# A helical minibinder against mitomycin resistance protein

A histidine sits in the middle of this site on mitomycin resistance protein, on a short helix with a glycine-containing loop at either end. The binder was an 85-residue miniprotein that faced the site with its first and third helices.

Target sequence: MHPAKVRRDHLHQLTDLPNIGPASAADLRRLGIHHPKDLIGKNADTLYHTLCALDGIRHDPCVHDILQSVVDYMHGGEALSWWTYSAKRKQKEPGNTS

Starting binder: SEEEEAKLAEYSNILKQITKNIAKRFKKLHPKASKKRVRRFRRKLERFAKKAMKILKKEAKKSLKRAIIAFTILLIAALAIAQNA

Predicted complex (target, then binder):
Amino acid sequence: MHPAKVRRDHLHQLTDLPNIGPASAADLRRLGIHHPKDLIGKNADTLYHTLCALDGIRHDPCVHDILQSVVDYMHGGEALSWWTYSAKRKQKEPGNTS
Amino acid sequence: SEEEEAKLAEYSNILKQITKNIAKRFKKLHPKASKKRVRRFRRKLERFAKKAMKILKKEAKKSLKRAIIAFTILLIAALAIAQNA
């Protein structure tokens, strides 16, 4: 869902989360996350690396940014676009650009 | 603690599922691989899983933060095994 449309009182399915479409919802289900509340206590780095290990590939960094956005949101953060998290990540890890 | 034990159980189940998935992907990627090659790779995964569970148990007893760090490192190692198969 577009972050601007997300409502905290209407979190009934994964696609109600910011930045989550059908493909990202499928990734979350493969991680054992079936409801937004299942993100409570989860860590985005752990989720990202689990997904990579499950799939046997290094996923695009935007996948990590999307995961970070929903983890932060479920822990009280604002509903922010995933490219906001991309900018933060690039500042933190400047050598990770290729 | 109860929280640390819950995390240990969660991470253990994920590692088991990951090693099963890596083994399945190896067979799909190498359909012509000999039974000997498949068994050798499966045994490598079993050794990794045993060592990983031991490391995870050790670090989880120390703290939740150490369990998370250890799990992340083990996930990266699992990916390296999958990619080098």

All structures here came from modelling, and every effect on binding was predicted by evaluating those modelled interfaces, with nothing measured.

At the start, binder T72, L75 and I76 on helix 3 surrounded that histidine, target H49. Binder F71 rested on target T46, and binder L79 reached the loop beyond the target helix. From helix 1, I18 and R25 met the end of the target helix, while K7 hydrogen-bonded to the backbone of target G41. Each mutant was made from the best binder so far, the incumbent, and compared with it.

## Helix 3 and the flanking target loops

The first mutant combined L to T at position 75 with L to Y at position 79, and gave a large predicted loss. L75 had lain across target T46, H49 and T50, and L79 against target C52, G56 and I57. The mutant could not be placed reliably. Threonine probably covered less surface and tyrosine may have crowded the loop, but their effects could not be separated.

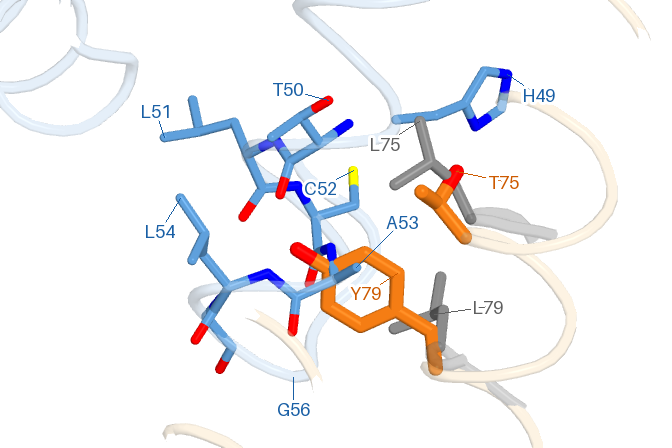
L to T at position 75 and L to Y at position 79 are overlaid on the earlier pose, with old side chains gray, new ones orange and target H49 through G56 blue. These views use one predicted model apiece and draw its polar contacts as dashes; the text counts only contacts that most of the models share.

Changing I to E at position 68 and A to I at position 82 brought a predicted gain. I68 had only grazed target T46, whereas E68 settled against target N43, a plausible partner for a polar side chain. The larger I82 turned a marginal contact with target G56 into proper packing. Binder T72 also gained a hydrogen bond to target T46 and binder L79 reached target R58, although binder K7 lost its backbone bond. Either edit might have been responsible, and both were carried forward.

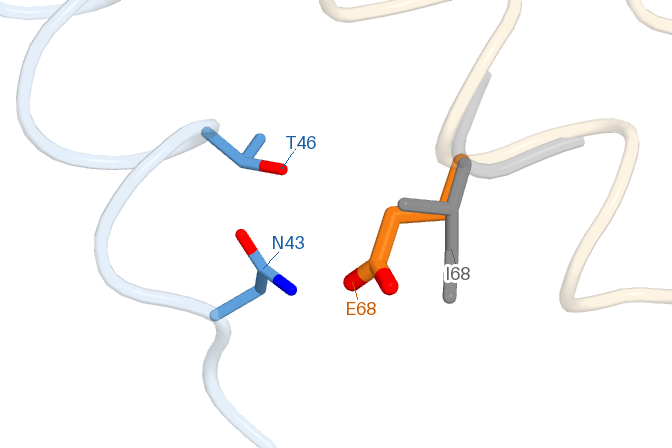
I to E at position 68 is shown with target N43 and T46.

A large predicted loss followed K to R at position 7 together with E to K at position 10. The original residues had merely brushed target G41 and K42, respectively, and the mutant had no dependable binding geometry. Replacing an acid with a base near target K42 may have introduced repulsion, though the arginine could also have contributed.

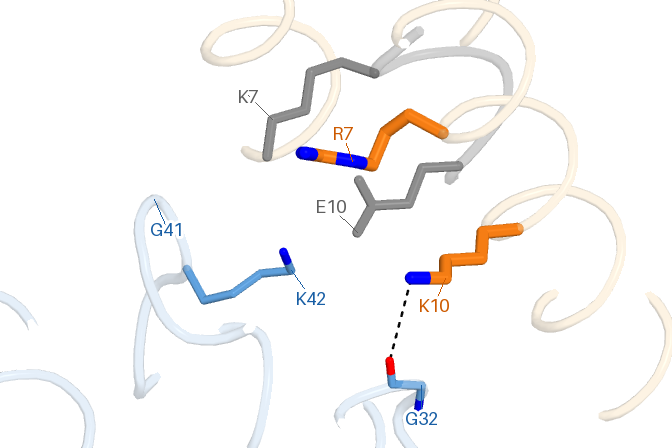
K to R at position 7 and E to K at position 10 appear with target G32, G41 and K42.

Next, K to E at position 65 was paired with E to K at position 68, for another large predicted loss. K65 had made no lasting contact, while E68 had rested on target N43. The swap preserved net charge but left the binder's placement uncertain, which suggested that the location of a charge mattered, perhaps because target K42 adjoins N43.

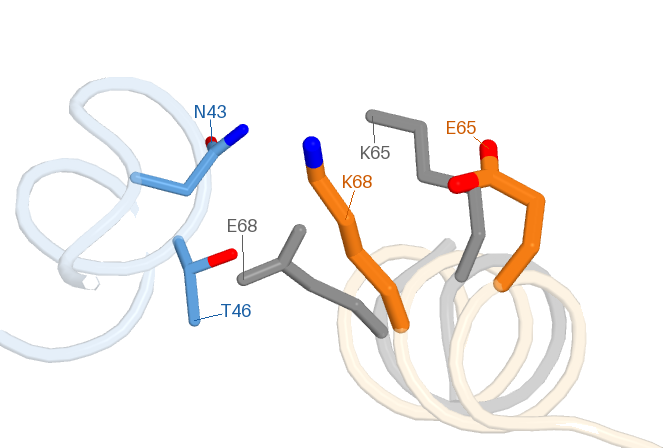
K to E at position 65 and E to K at position 68 are superimposed on the earlier pose beside target N43 and T46.

## The two ends of the target helix

On its own, I to A at position 18 produced a predicted loss. Alanine still touched target A53 and L54, as isoleucine had, but a methyl group presumably buried less of that hydrophobic patch. Elsewhere, binder R25 picked up contacts with target G56 and I57, and binder K7 came close to the like charge of target K42.

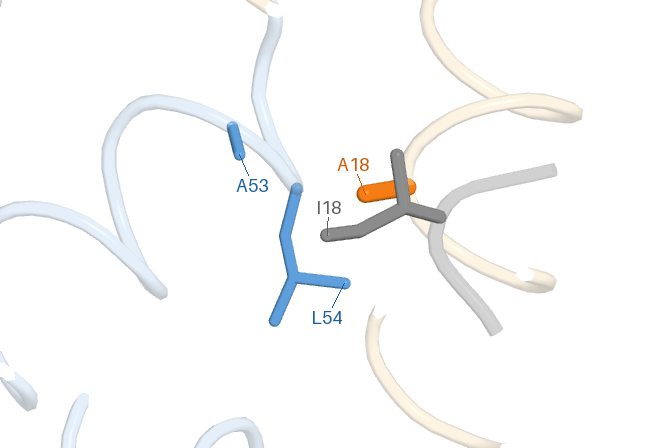
I to A at position 18 is drawn with target A53 and L54.

With I to P at position 18 and R to N at position 25, the predicted loss was large. I18 had covered target A53 and L54, and R25 had hydrogen-bonded to the backbone of target D55. No convincing complex emerged for the mutant. Proline lacks the amide hydrogen a helix needs and may have distorted helix 1, while asparagine may have been too short to replace arginine.

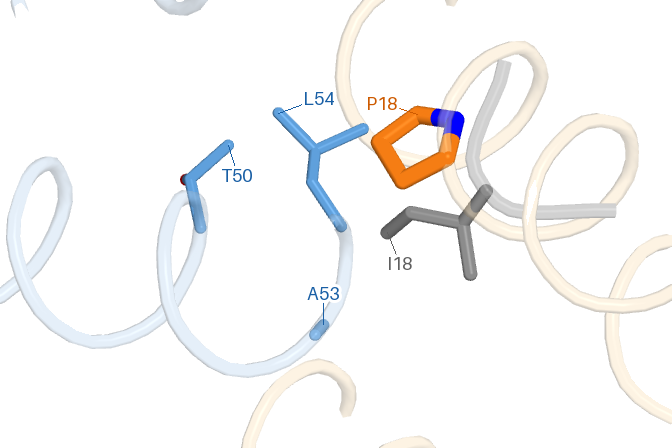
I to P at position 18 is laid onto the earlier pose with target T50, A53 and L54.

The mutant carrying I to L at position 18 and E to R at position 68 also suffered a large predicted loss. Yet L18 kept target A53 and L54 as partners, and R68 kept target N43. Binder K7 and R25 even gained hydrogen bonds to the target backbone. These contacts did not explain the result, which could have reflected altered shape at 18, reversed charge at 68, or both.

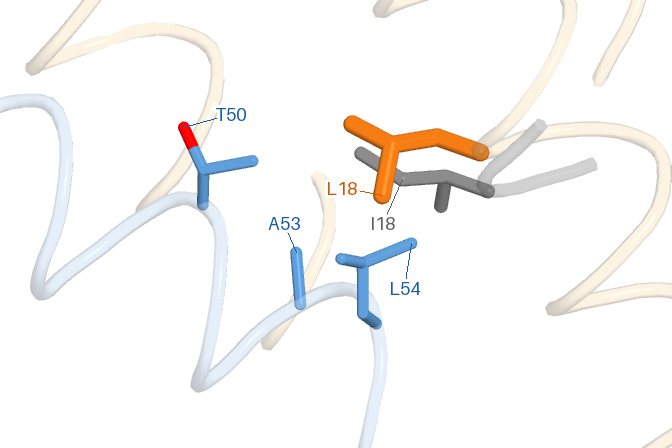
Target T50, A53 and L54 accompany the edit of I to L at position 18.

Pairing E to L at position 68 with F to Y at position 71 led to a predicted loss. Residue 68 moved from target N43 to T46, while Y71 kept the ring's contact with target T46 and added a hydrogen bond to target T50. Binder L75 gained target A53, but binder Q17 and L79 lost target L54 and R58, respectively, and binder K7 approached the positive target K42. The new hydrogen bond apparently did not offset the other changes.

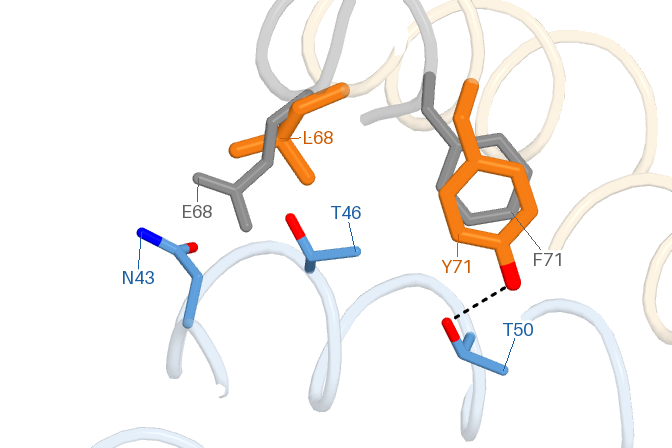
E to L at position 68 and F to Y at position 71 are shown with target N43, T46 and T50.

## Side chains facing the loops

The single edit of K to M at position 7 left predicted binding essentially unchanged. Lysine had only skimmed target G41, and methionine found no steady partner. Binder Q17 also slipped off target L54. The lysine seemed to contribute little in this background, and the incumbent stayed.

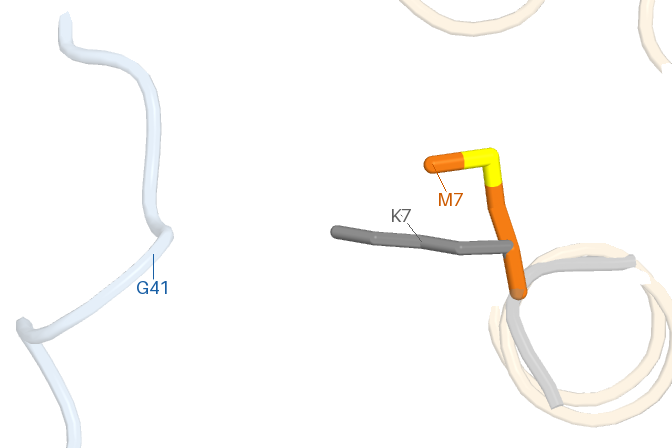
K to M at position 7 appears with target G41.

Changing R to L at position 25 caused a large predicted loss. Arginine had donated a hydrogen bond to the backbone of target D55, and with leucine the binder had no well-defined position. The last turn of a helix exposes carbonyl oxygens that suit a long, positively charged donor. Leucine offers neither charge nor a side-chain donor, which probably accounted for the result.

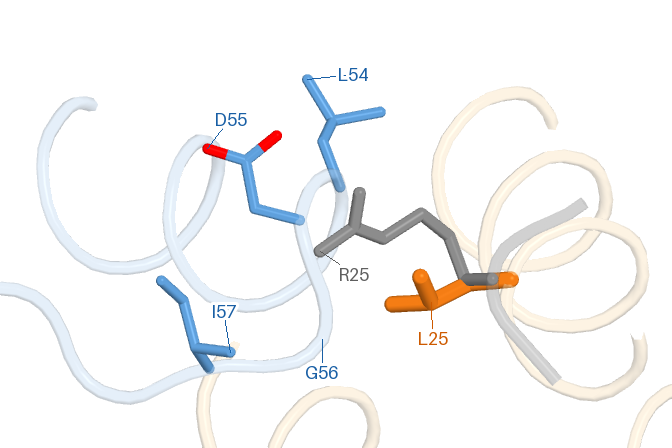
R to L at position 25 is overlaid on the earlier pose near target L54, D55, G56 and I57.

E to Q at position 68 and L to W at position 79 together gave a large predicted loss. E68 had contacted target N43, and L79 had nestled among target C52, G56, I57 and R58. The mutant's contacts were too uncertain to read. Tryptophan, like tyrosine earlier, may have been too bulky for this corner, although neither aromatic was tested alone and the acid at 68 was lost too.

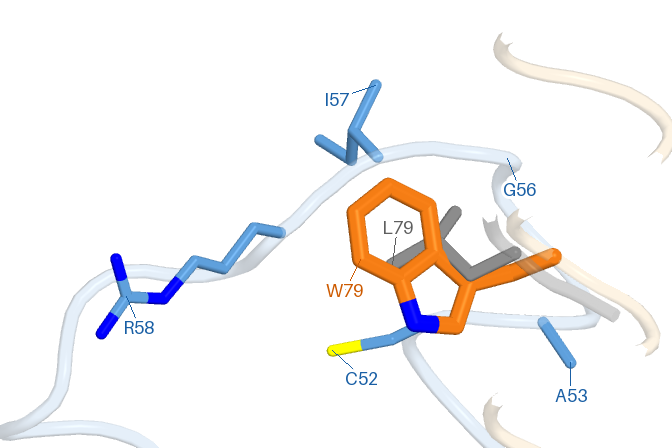
L to W at position 79 is drawn with target C52, A53, G56, I57 and R58.

For Q to H at position 83, the predicted loss was again large. Glutamine had made only glancing contact with target G56, I57 and R58, yet the histidine mutant could not be positioned with confidence. A rigid ring might fit poorly beside this loop, but such light contacts hardly explained the size of the effect.

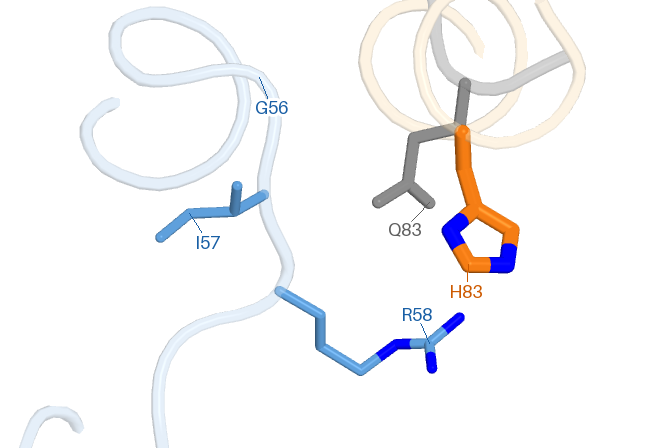
Q to H at position 83 is superimposed on the earlier pose with target G56, I57 and R58.

## Along helices 1 and 2

Combining K to M at position 7 with A to T at position 23 yielded a predicted gain. M7 gave up lysine's faint contact with target G41, and residue 23 had no persistent target contact before or after. Since the methionine alone had been neutral, the threonine or the combination seemed responsible, for reasons the contacts did not reveal. Both edits entered the incumbent.

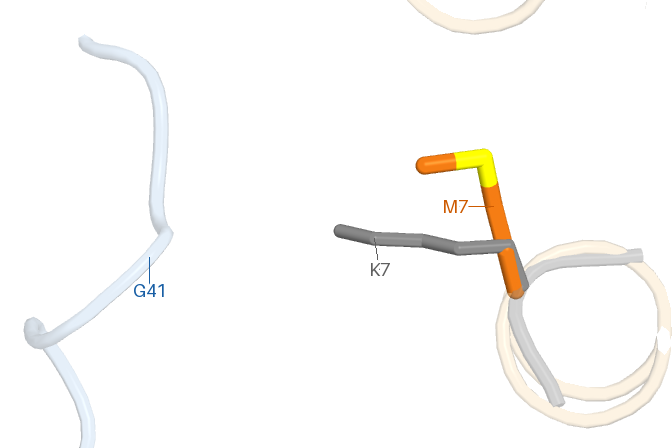
K to M at position 7 is shown relative to target G41.

Tested by itself, I to L at position 18 gave a large predicted loss. Both isomers touched target A53 and L54, and the contact that disappeared lay elsewhere, between binder T72 and target D45. Taken with the milder effect of alanine, this suggested a shape requirement: alanine may have underfilled the space, while leucine, branching farther from the backbone, may have disturbed how the binder sat.

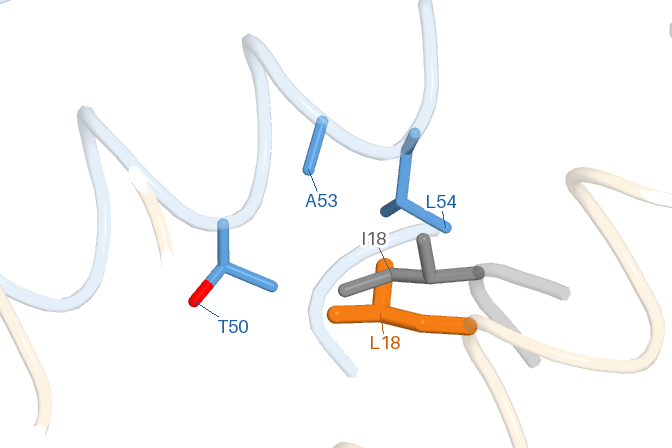
I to L at position 18 appears beside target T50, A53 and L54.

A predicted gain came from I to N at position 22. Isoleucine had hovered at the edge of target A53, L54, D55 and G56, whereas asparagine hydrogen-bonded to the backbone of target A53. Binder I14 also came to rest on target T50. A small amide probably suited the exposed carbonyls at the helix end better than a hydrocarbon did. This mutant became the incumbent.

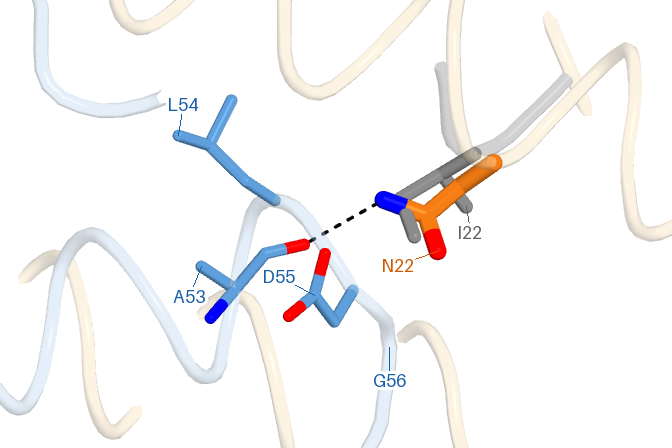
I to N at position 22 is drawn with target A53, L54, D55 and G56.

On helix 2, R to E at position 37 made no appreciable difference to predicted binding. Neither residue engaged the target consistently, which probably explained why a charge reversal was tolerated, although binder R25 lost its packing and backbone hydrogen bond with target D55. The edit was not kept.

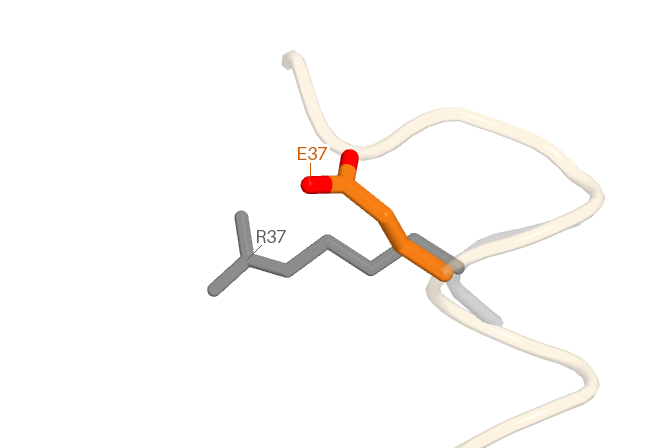
R to E at position 37 is shown with no target residue near enough to draw.

## The interface as a whole

The best design carried M7, N22, T23, E68 and I82. It showed a large predicted gain over the start, with a confidently modelled interface.

Final binder: SEEEEAMLAEYSNILKQITKNNTKRFKKLHPKASKKRVRRFRRKLERFAKKAMKILKKEAKKSLKRAEIAFTILLIAALAIIQNA

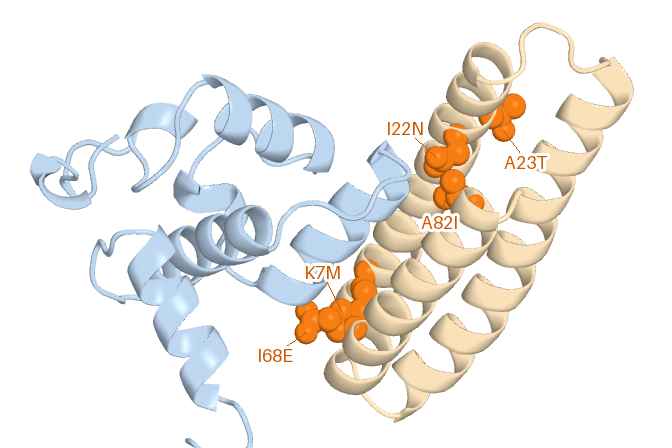
The whole final complex is shown with the target pale blue, the binder pale orange and side chains that differ from the start as orange spheres.

The predictions favored a mostly hydrophobic helix 3 lying along the target helix. Binder T72, L75 and I76 gathered around target H49, while binder F71 packed against target T46 and binder T72 hydrogen-bonded to it. Leucine at binder position 79 fitted against target C52 and the following loop. Glutamate at 68, facing target N43, was favored together with isoleucine at 82, though neither position was ever edited alone.

On helix 1, the predictions favored isoleucine specifically at 18, over target A53 and L54, with binder I14 and Q17 packing nearby. They also favored hydrogen-bond donors around the end of the target helix, where binder N21, N22 and R25 engaged the backbone of target A53 through D55.

The single edits to avoid, by these predictions, were alanine or leucine at binder position 18, leucine at 25 and histidine at 83. Paired edits argued more tentatively against proline in helix 1, threonine at 75, large aromatics at 79, and added positive charge facing target K42 and N43.